# Minibinder substitutions against a Methanofollis DUF86 protein

The target was a DUF86 domain-containing protein from Methanofollis.

Target sequence: MHDRERISVILADIDRYCADLKEFQIRSTDDLHDKKTYYAVSMVLFSLLNRVIDLGSEMVMGAALGTPATYRDIFRLLENDGIIDRELNRALSSLVYYRNLLSHEYHTFDESDLMEILTRLPQISYFVQQVRAALR

Starting binder sequence: SKEFEKEYEILEALSKKAEVQKLNIEDEIALSQAAHYIGKGNRKLLEEFLEKAKEKGNEEIVDAIEIGLESM

Every structure and binding outcome here was computed, and none came from a measurement.

## 1. Y8→T/L11→D

Mutant Y8→T/L11→D was predicted to be strongly affinity-reducing and was dropped. In binder helix 1, Y8 had rested against target R90, S93 and S94, and L11 against R72 and Y97. The variant could not be placed reliably, probably because small polar side chains suited this packing surface poorly, though neither substitution was tested alone.

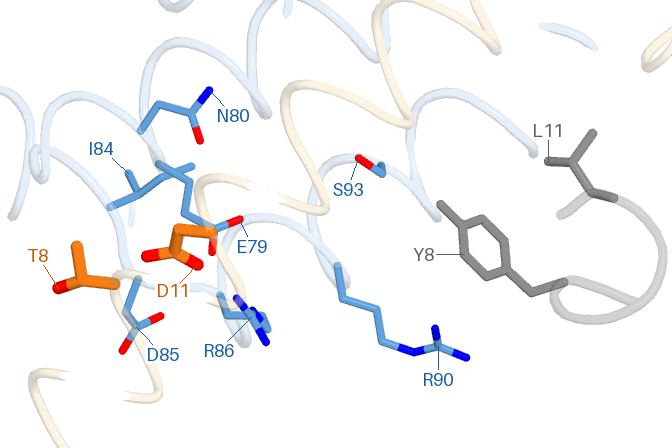
Y8→T/L11→D overlaid on the earlier pose near target R86, R90 and S93, with old side chains gray, new ones orange and target residues blue. Dashes in these pictures mark polar contacts in a single prediction; the text follows the consensus of the predictions, so the two can differ.

## 2. N42→K

Provided N42→K was present, the binder's hold on the target was predicted to tighten. The loop asparagine had only grazed target T108, whereas lysine packed against it, presumably helped by its longer hydrocarbon stem. This design became the current lead.

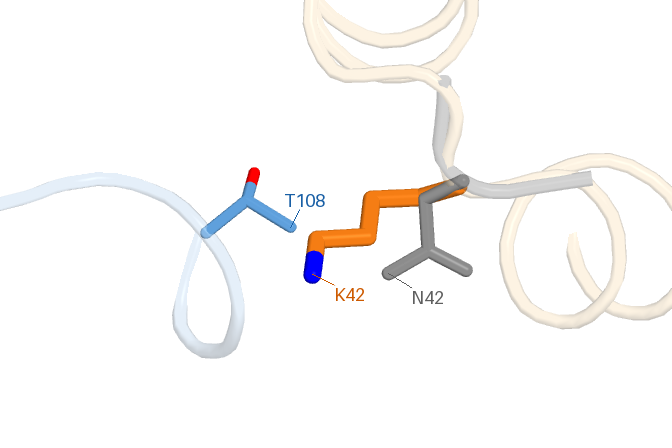
N42→K beside target T108.

## 3. Q33→I

Within the binder, the Q33→I change left predicted affinity about the same and was not kept. In helix 2, isoleucine preserved glutamine's packing on target H104 but gave up its hydrogen bond to that residue's backbone, suggesting that the bond was dispensable.

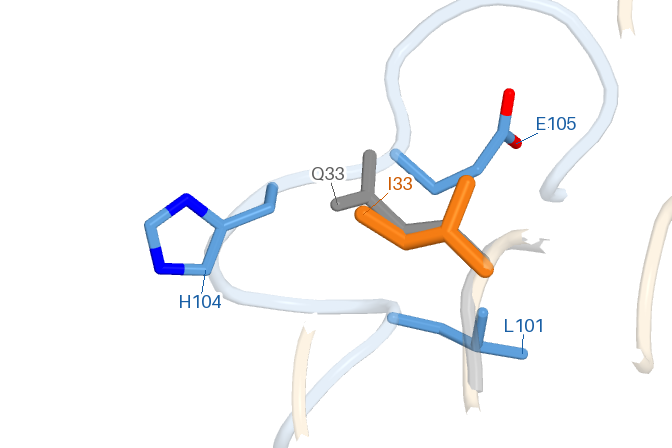
Q33→I near target L101, H104 and E105.

## 4. A35→V/K40→N

The A35→V/K40→N mutant was classed as sharply affinity-reducing in the prediction and was discarded. In binder helix 2, valine made fuller contact with target Y97 than alanine had, but the shorter, neutral asparagine lost K40's salt bridge to target D113. Either that loss or crowding by valine could have been responsible.

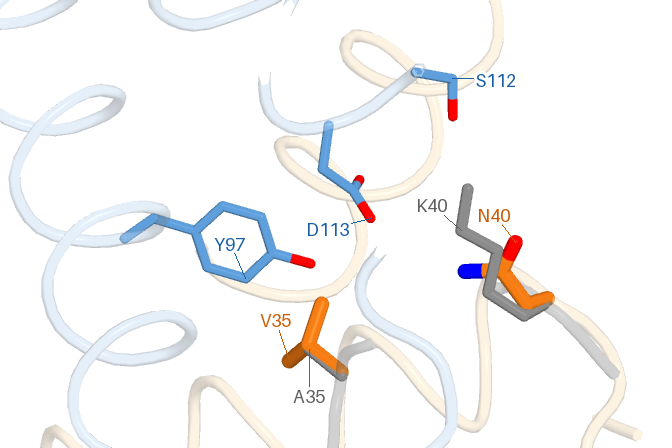
A35→V/K40→N near target Y97, S112 and D113.

## 5. I25→L/K42→D

With I25→L/K42→D present, the binder's hold was expected to loosen greatly, so the current lead stayed. Leucine in helix 2 retained the backbone hydrogen bond to target A69 and the packing on Y71, but lost T70. The short, acidic D42 hardly reached target T108, and binder Y37 also lost contact with it. The damage could not be assigned to one substitution.

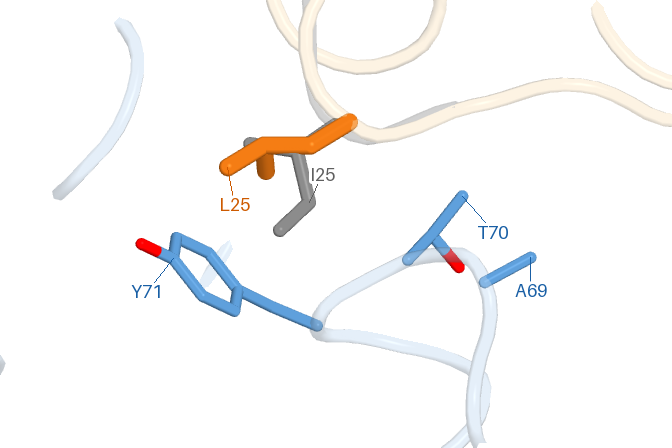
I25→L near target A69, T70 and Y71.

## 6. N24→M

The binder's N24→M change decreased its predicted affinity and was not retained. Both loop side chains merely brushed target A69 and T70, so methionine found no new packing. Binder L45 lost contact with target H107, but the local contacts did not explain the result.

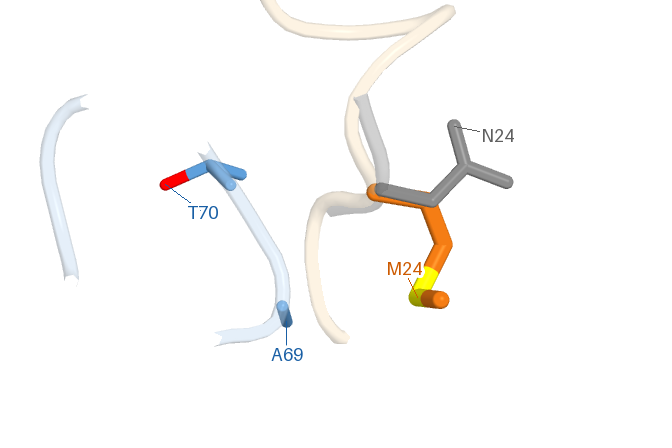
N24→M near target A69 and T70.

## 7. E5→Q

Mutant E5→Q was computed to be affinity-reducing and was set aside. Removing this helix 1 charge traded a salt bridge with target R90 for packing and a hydrogen bond with Y98. Binder Q33 also lost its contacts with target H104, and binder H36 its hydrogen bond to D113, so the cost may have been spread across the interface.

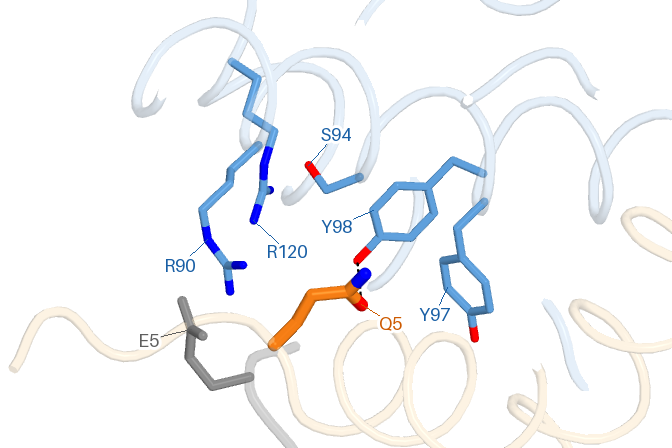
E5→Q near target R90, S94 and Y98.

## 8. S15→Y

Provided the binder carried S15→Y, its modelled hold tightened, and this design became the current lead. In helix 1, serine's hydrogen bond to target R72 gave way to tyrosine packing, plausibly because an aromatic ring offers arginine a broad surface. R72's salt bridge moved from binder E28 to E12, and E28 gained a hydrogen bond to target N100.

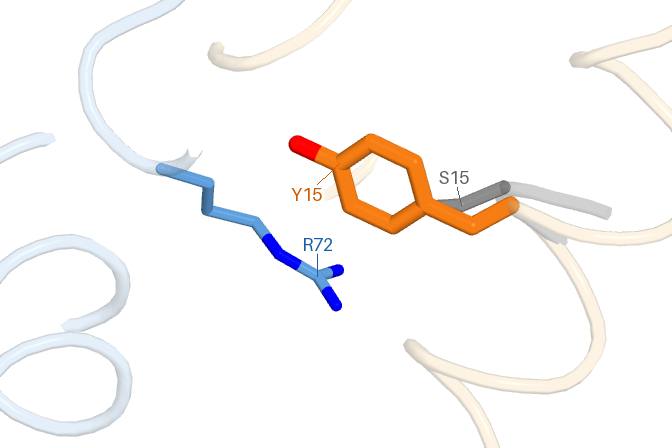
S15→Y beside target R72.

## 9. I29→Y/S32→I

Within the binder, the I29→Y/S32→I change greatly decreased predicted affinity and was dropped. In helix 2, I29 had packed against target N100, while S32 had hydrogen-bonded to it and touched Y97. No dependable complex emerged. Both replacements were bulkier and isoleucine lacked serine's hydroxyl, so crowding or the missing bond may have contributed.

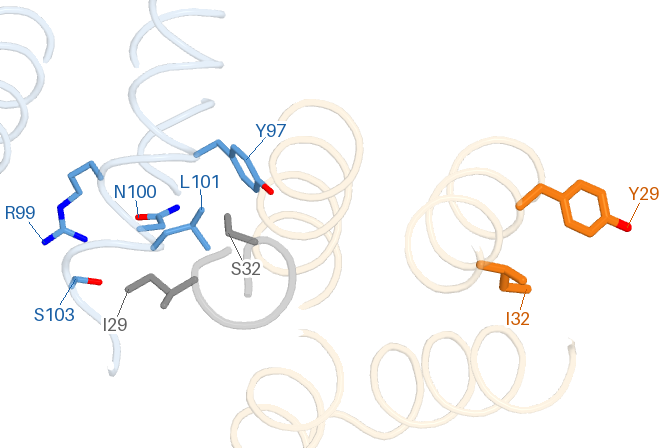
I29→Y/S32→I overlaid on the earlier pose near target Y97, N100 and L101.

## 10. E28→R

For mutant E28→R, the predicted classification was strongly affinity-reducing, and the current lead stood. The helix 2 glutamate had hydrogen-bonded to target T70 and N100 and to the backbone of Y71 and R72. Arginine cannot accept hydrogen bonds as a carboxylate does, which likely explained why the binder's placement became uncertain.

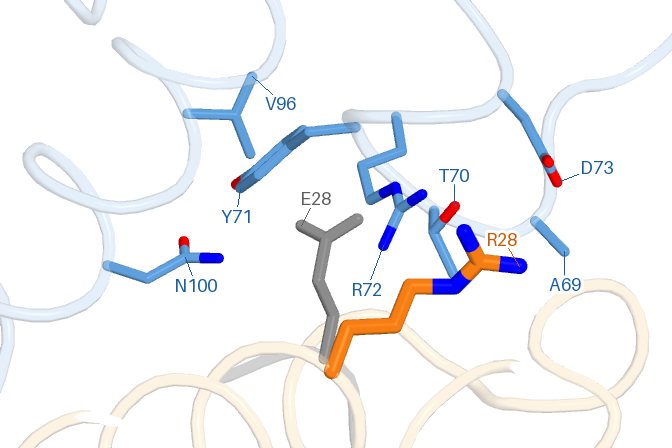
E28→R overlaid on the earlier pose near target T70, Y71, R72 and N100.

## 11. F4→Y/E7→D

With F4→Y/E7→D in place, the binder's hold was predicted to loosen, and neither substitution was kept. In helix 1, tyrosine maintained F4's packing on target S94 and R120 but lost Y98 and E116. Aspartate, like E7, hydrogen-bonded to target Y97 and stayed near the like-charged D113. The added hydroxyl may have fitted poorly, though its effect was not isolated.

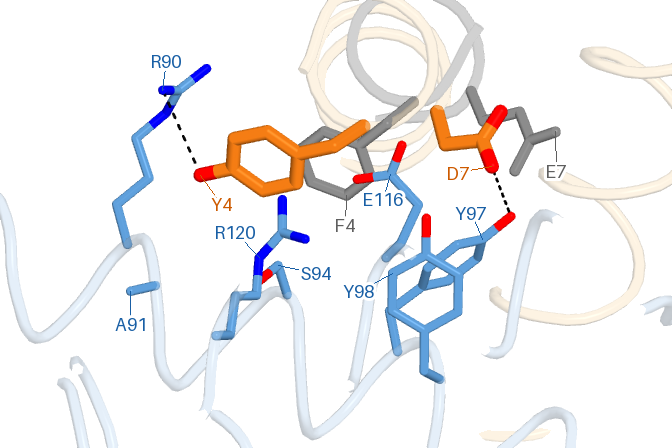
F4→Y/E7→D near target S94, Y97, Y98, E116 and R120.

## 12. E28→M

The binder's E28→M change cut its computed affinity sharply and was discarded. Methionine offered a similar length but no carboxylate for the hydrogen bonds around target T70–R72 and N100, and the resulting pose was unreliable. Together with the arginine result, this pointed to a need for glutamate's hydrogen-bond acceptors.

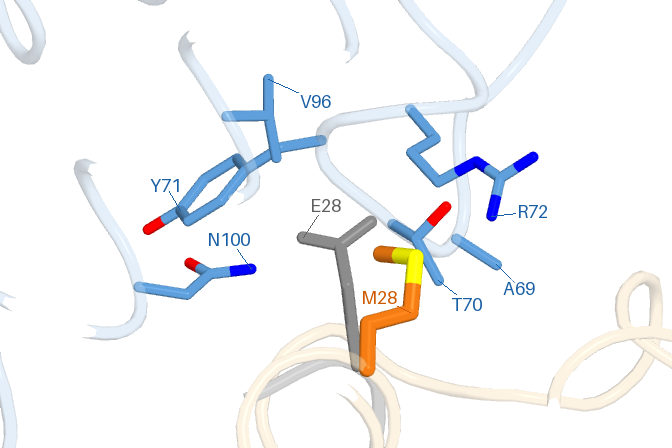
E28→M overlaid on the earlier pose near target T70, Y71, R72 and N100.

## 13. Y8→M/V20→G

Mutant Y8→M/V20→G was predicted to be affinity-enhancing and became the current lead. Tyrosine had lain against target R90 and S93, whereas the flexible methionine packed on S94 and Y97. Binder loop position 20 had no lasting target contact before or after. Repacking may have helped, but so may glycine's backbone freedom. Binder E5 lost its salt bridge to target R90, suggesting that this pairing was not essential.

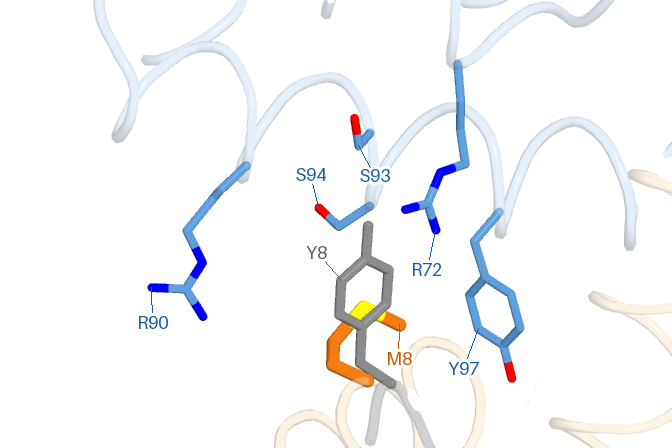
Y8→M near target R90, S93, S94 and Y97.

## 14. S1→F

Provided S1→F was present, the binder's hold was expected to loosen severely, so serine stayed. The N-terminal serine had hydrogen-bonded to target E116. Phenylalanine yielded no trustworthy pose, perhaps because a large nonpolar ring suited this charged spot badly.

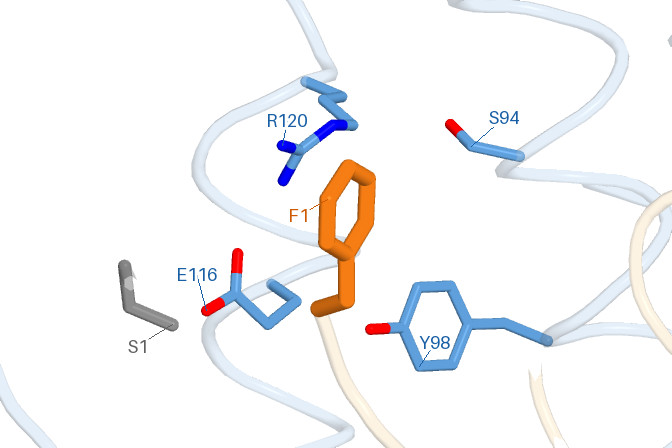
S1→F overlaid on the earlier pose near target Y98, E116 and R120.

## 15. Q33→R

Within the binder, the Q33→R change greatly lowered predicted affinity and was not adopted. In the current lead, Q33 packed against and hydrogen-bonded to target E105. Arginine might have paired with that acid, yet the binding mode became uncertain. Since isoleucine had been tolerated earlier, arginine's length or charge was a likelier cause than the loss of glutamine.

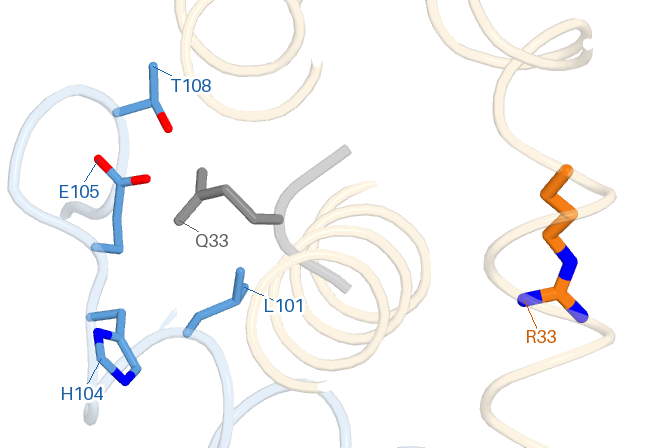
Q33→R overlaid on the earlier pose near target H104, E105 and T108.

## 16. Y37→K/L45→H

The prediction classed mutant Y37→K/L45→H as strongly affinity-reducing, and it was dropped. Binder Y37 in helix 2 had packed on target T108, and L45 in helix 3 on the neighboring H107. The variant had no convincing placement, possibly because the more polar pair covered this loop poorly or destabilized the binder.

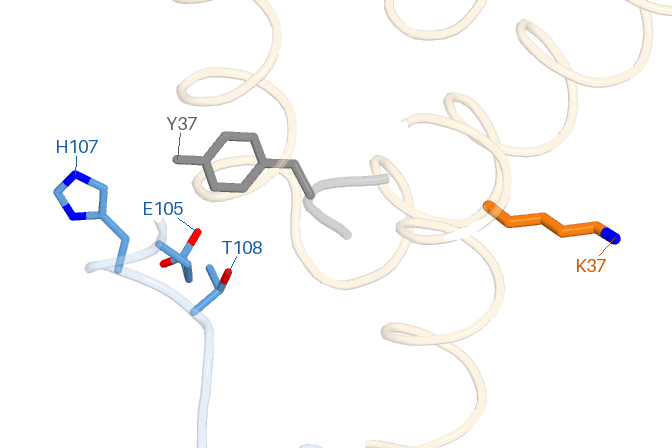
Y37→K/L45→H overlaid on the earlier pose near target E105, H107 and T108.

## 17. E12→L

With E12→L present, the binder's modelled hold loosened greatly, leaving the current lead unchanged. E12 in helix 1 had formed a salt bridge with target R72. Leucine could not supply that charge pairing, which may be why no clear binding pose was found.

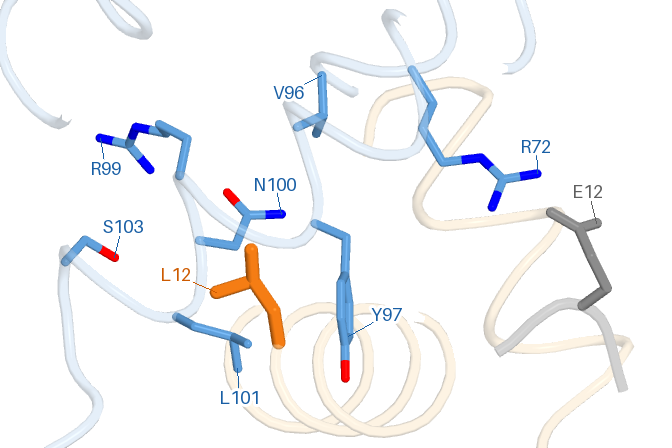
E12→L overlaid on the earlier pose near target R72, V96 and Y97.

## Final design and target preferences

The best design was design 13, carrying Y8→M/S15→Y/V20→G/N42→K. It had a confidently modelled interface and was predicted to bind far better than the starting binder.

Final binder sequence: SKEFEKEMEILEALYKKAEGQKLNIEDEIALSQAAHYIGKGKRKLLEEFLEKAKEKGNEEIVDAIEIGLESM

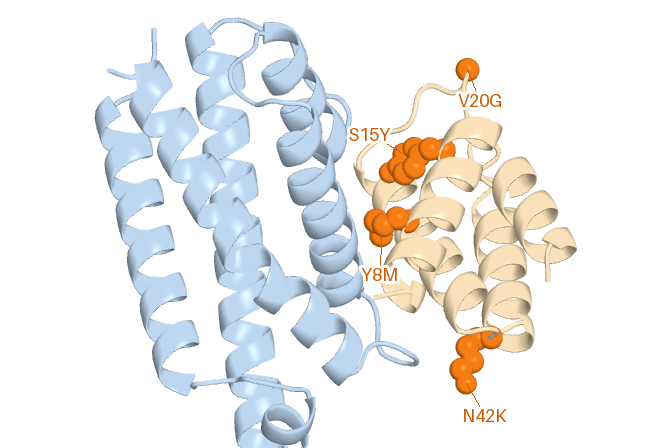
The final complex, with the target pale blue, the binder pale orange and side chains that differ from the start shown as orange spheres.

The predictions favored glutamate at binder position 28, hydrogen-bonding to target T70–R72 and N100, with an acid at 12 and an aromatic ring at 15 engaging target R72. They also favored a small polar residue at 1 near target E116, and lysine at 42 against target T108.

Evidence from paired substitutions was less direct. It supported hydrophobic F4, M8 and L11 along the target's S94/Y97/Y98 surface, I25 against T70 and Y71, I29 and a small, polar S32 beside N100, and Y37 and L45 on the H107/T108 loop. Binder H36 contacted target Y97, L101, T108 and D113 but was never varied.

The predictions disfavored replacing the binder's acids at 5, 12 or 28, or introducing phenylalanine at 1, methionine at 24 or arginine at 33. Designs that made the hydrophobic contact positions more polar, or enlarged 29 and 32 together, also fared poorly.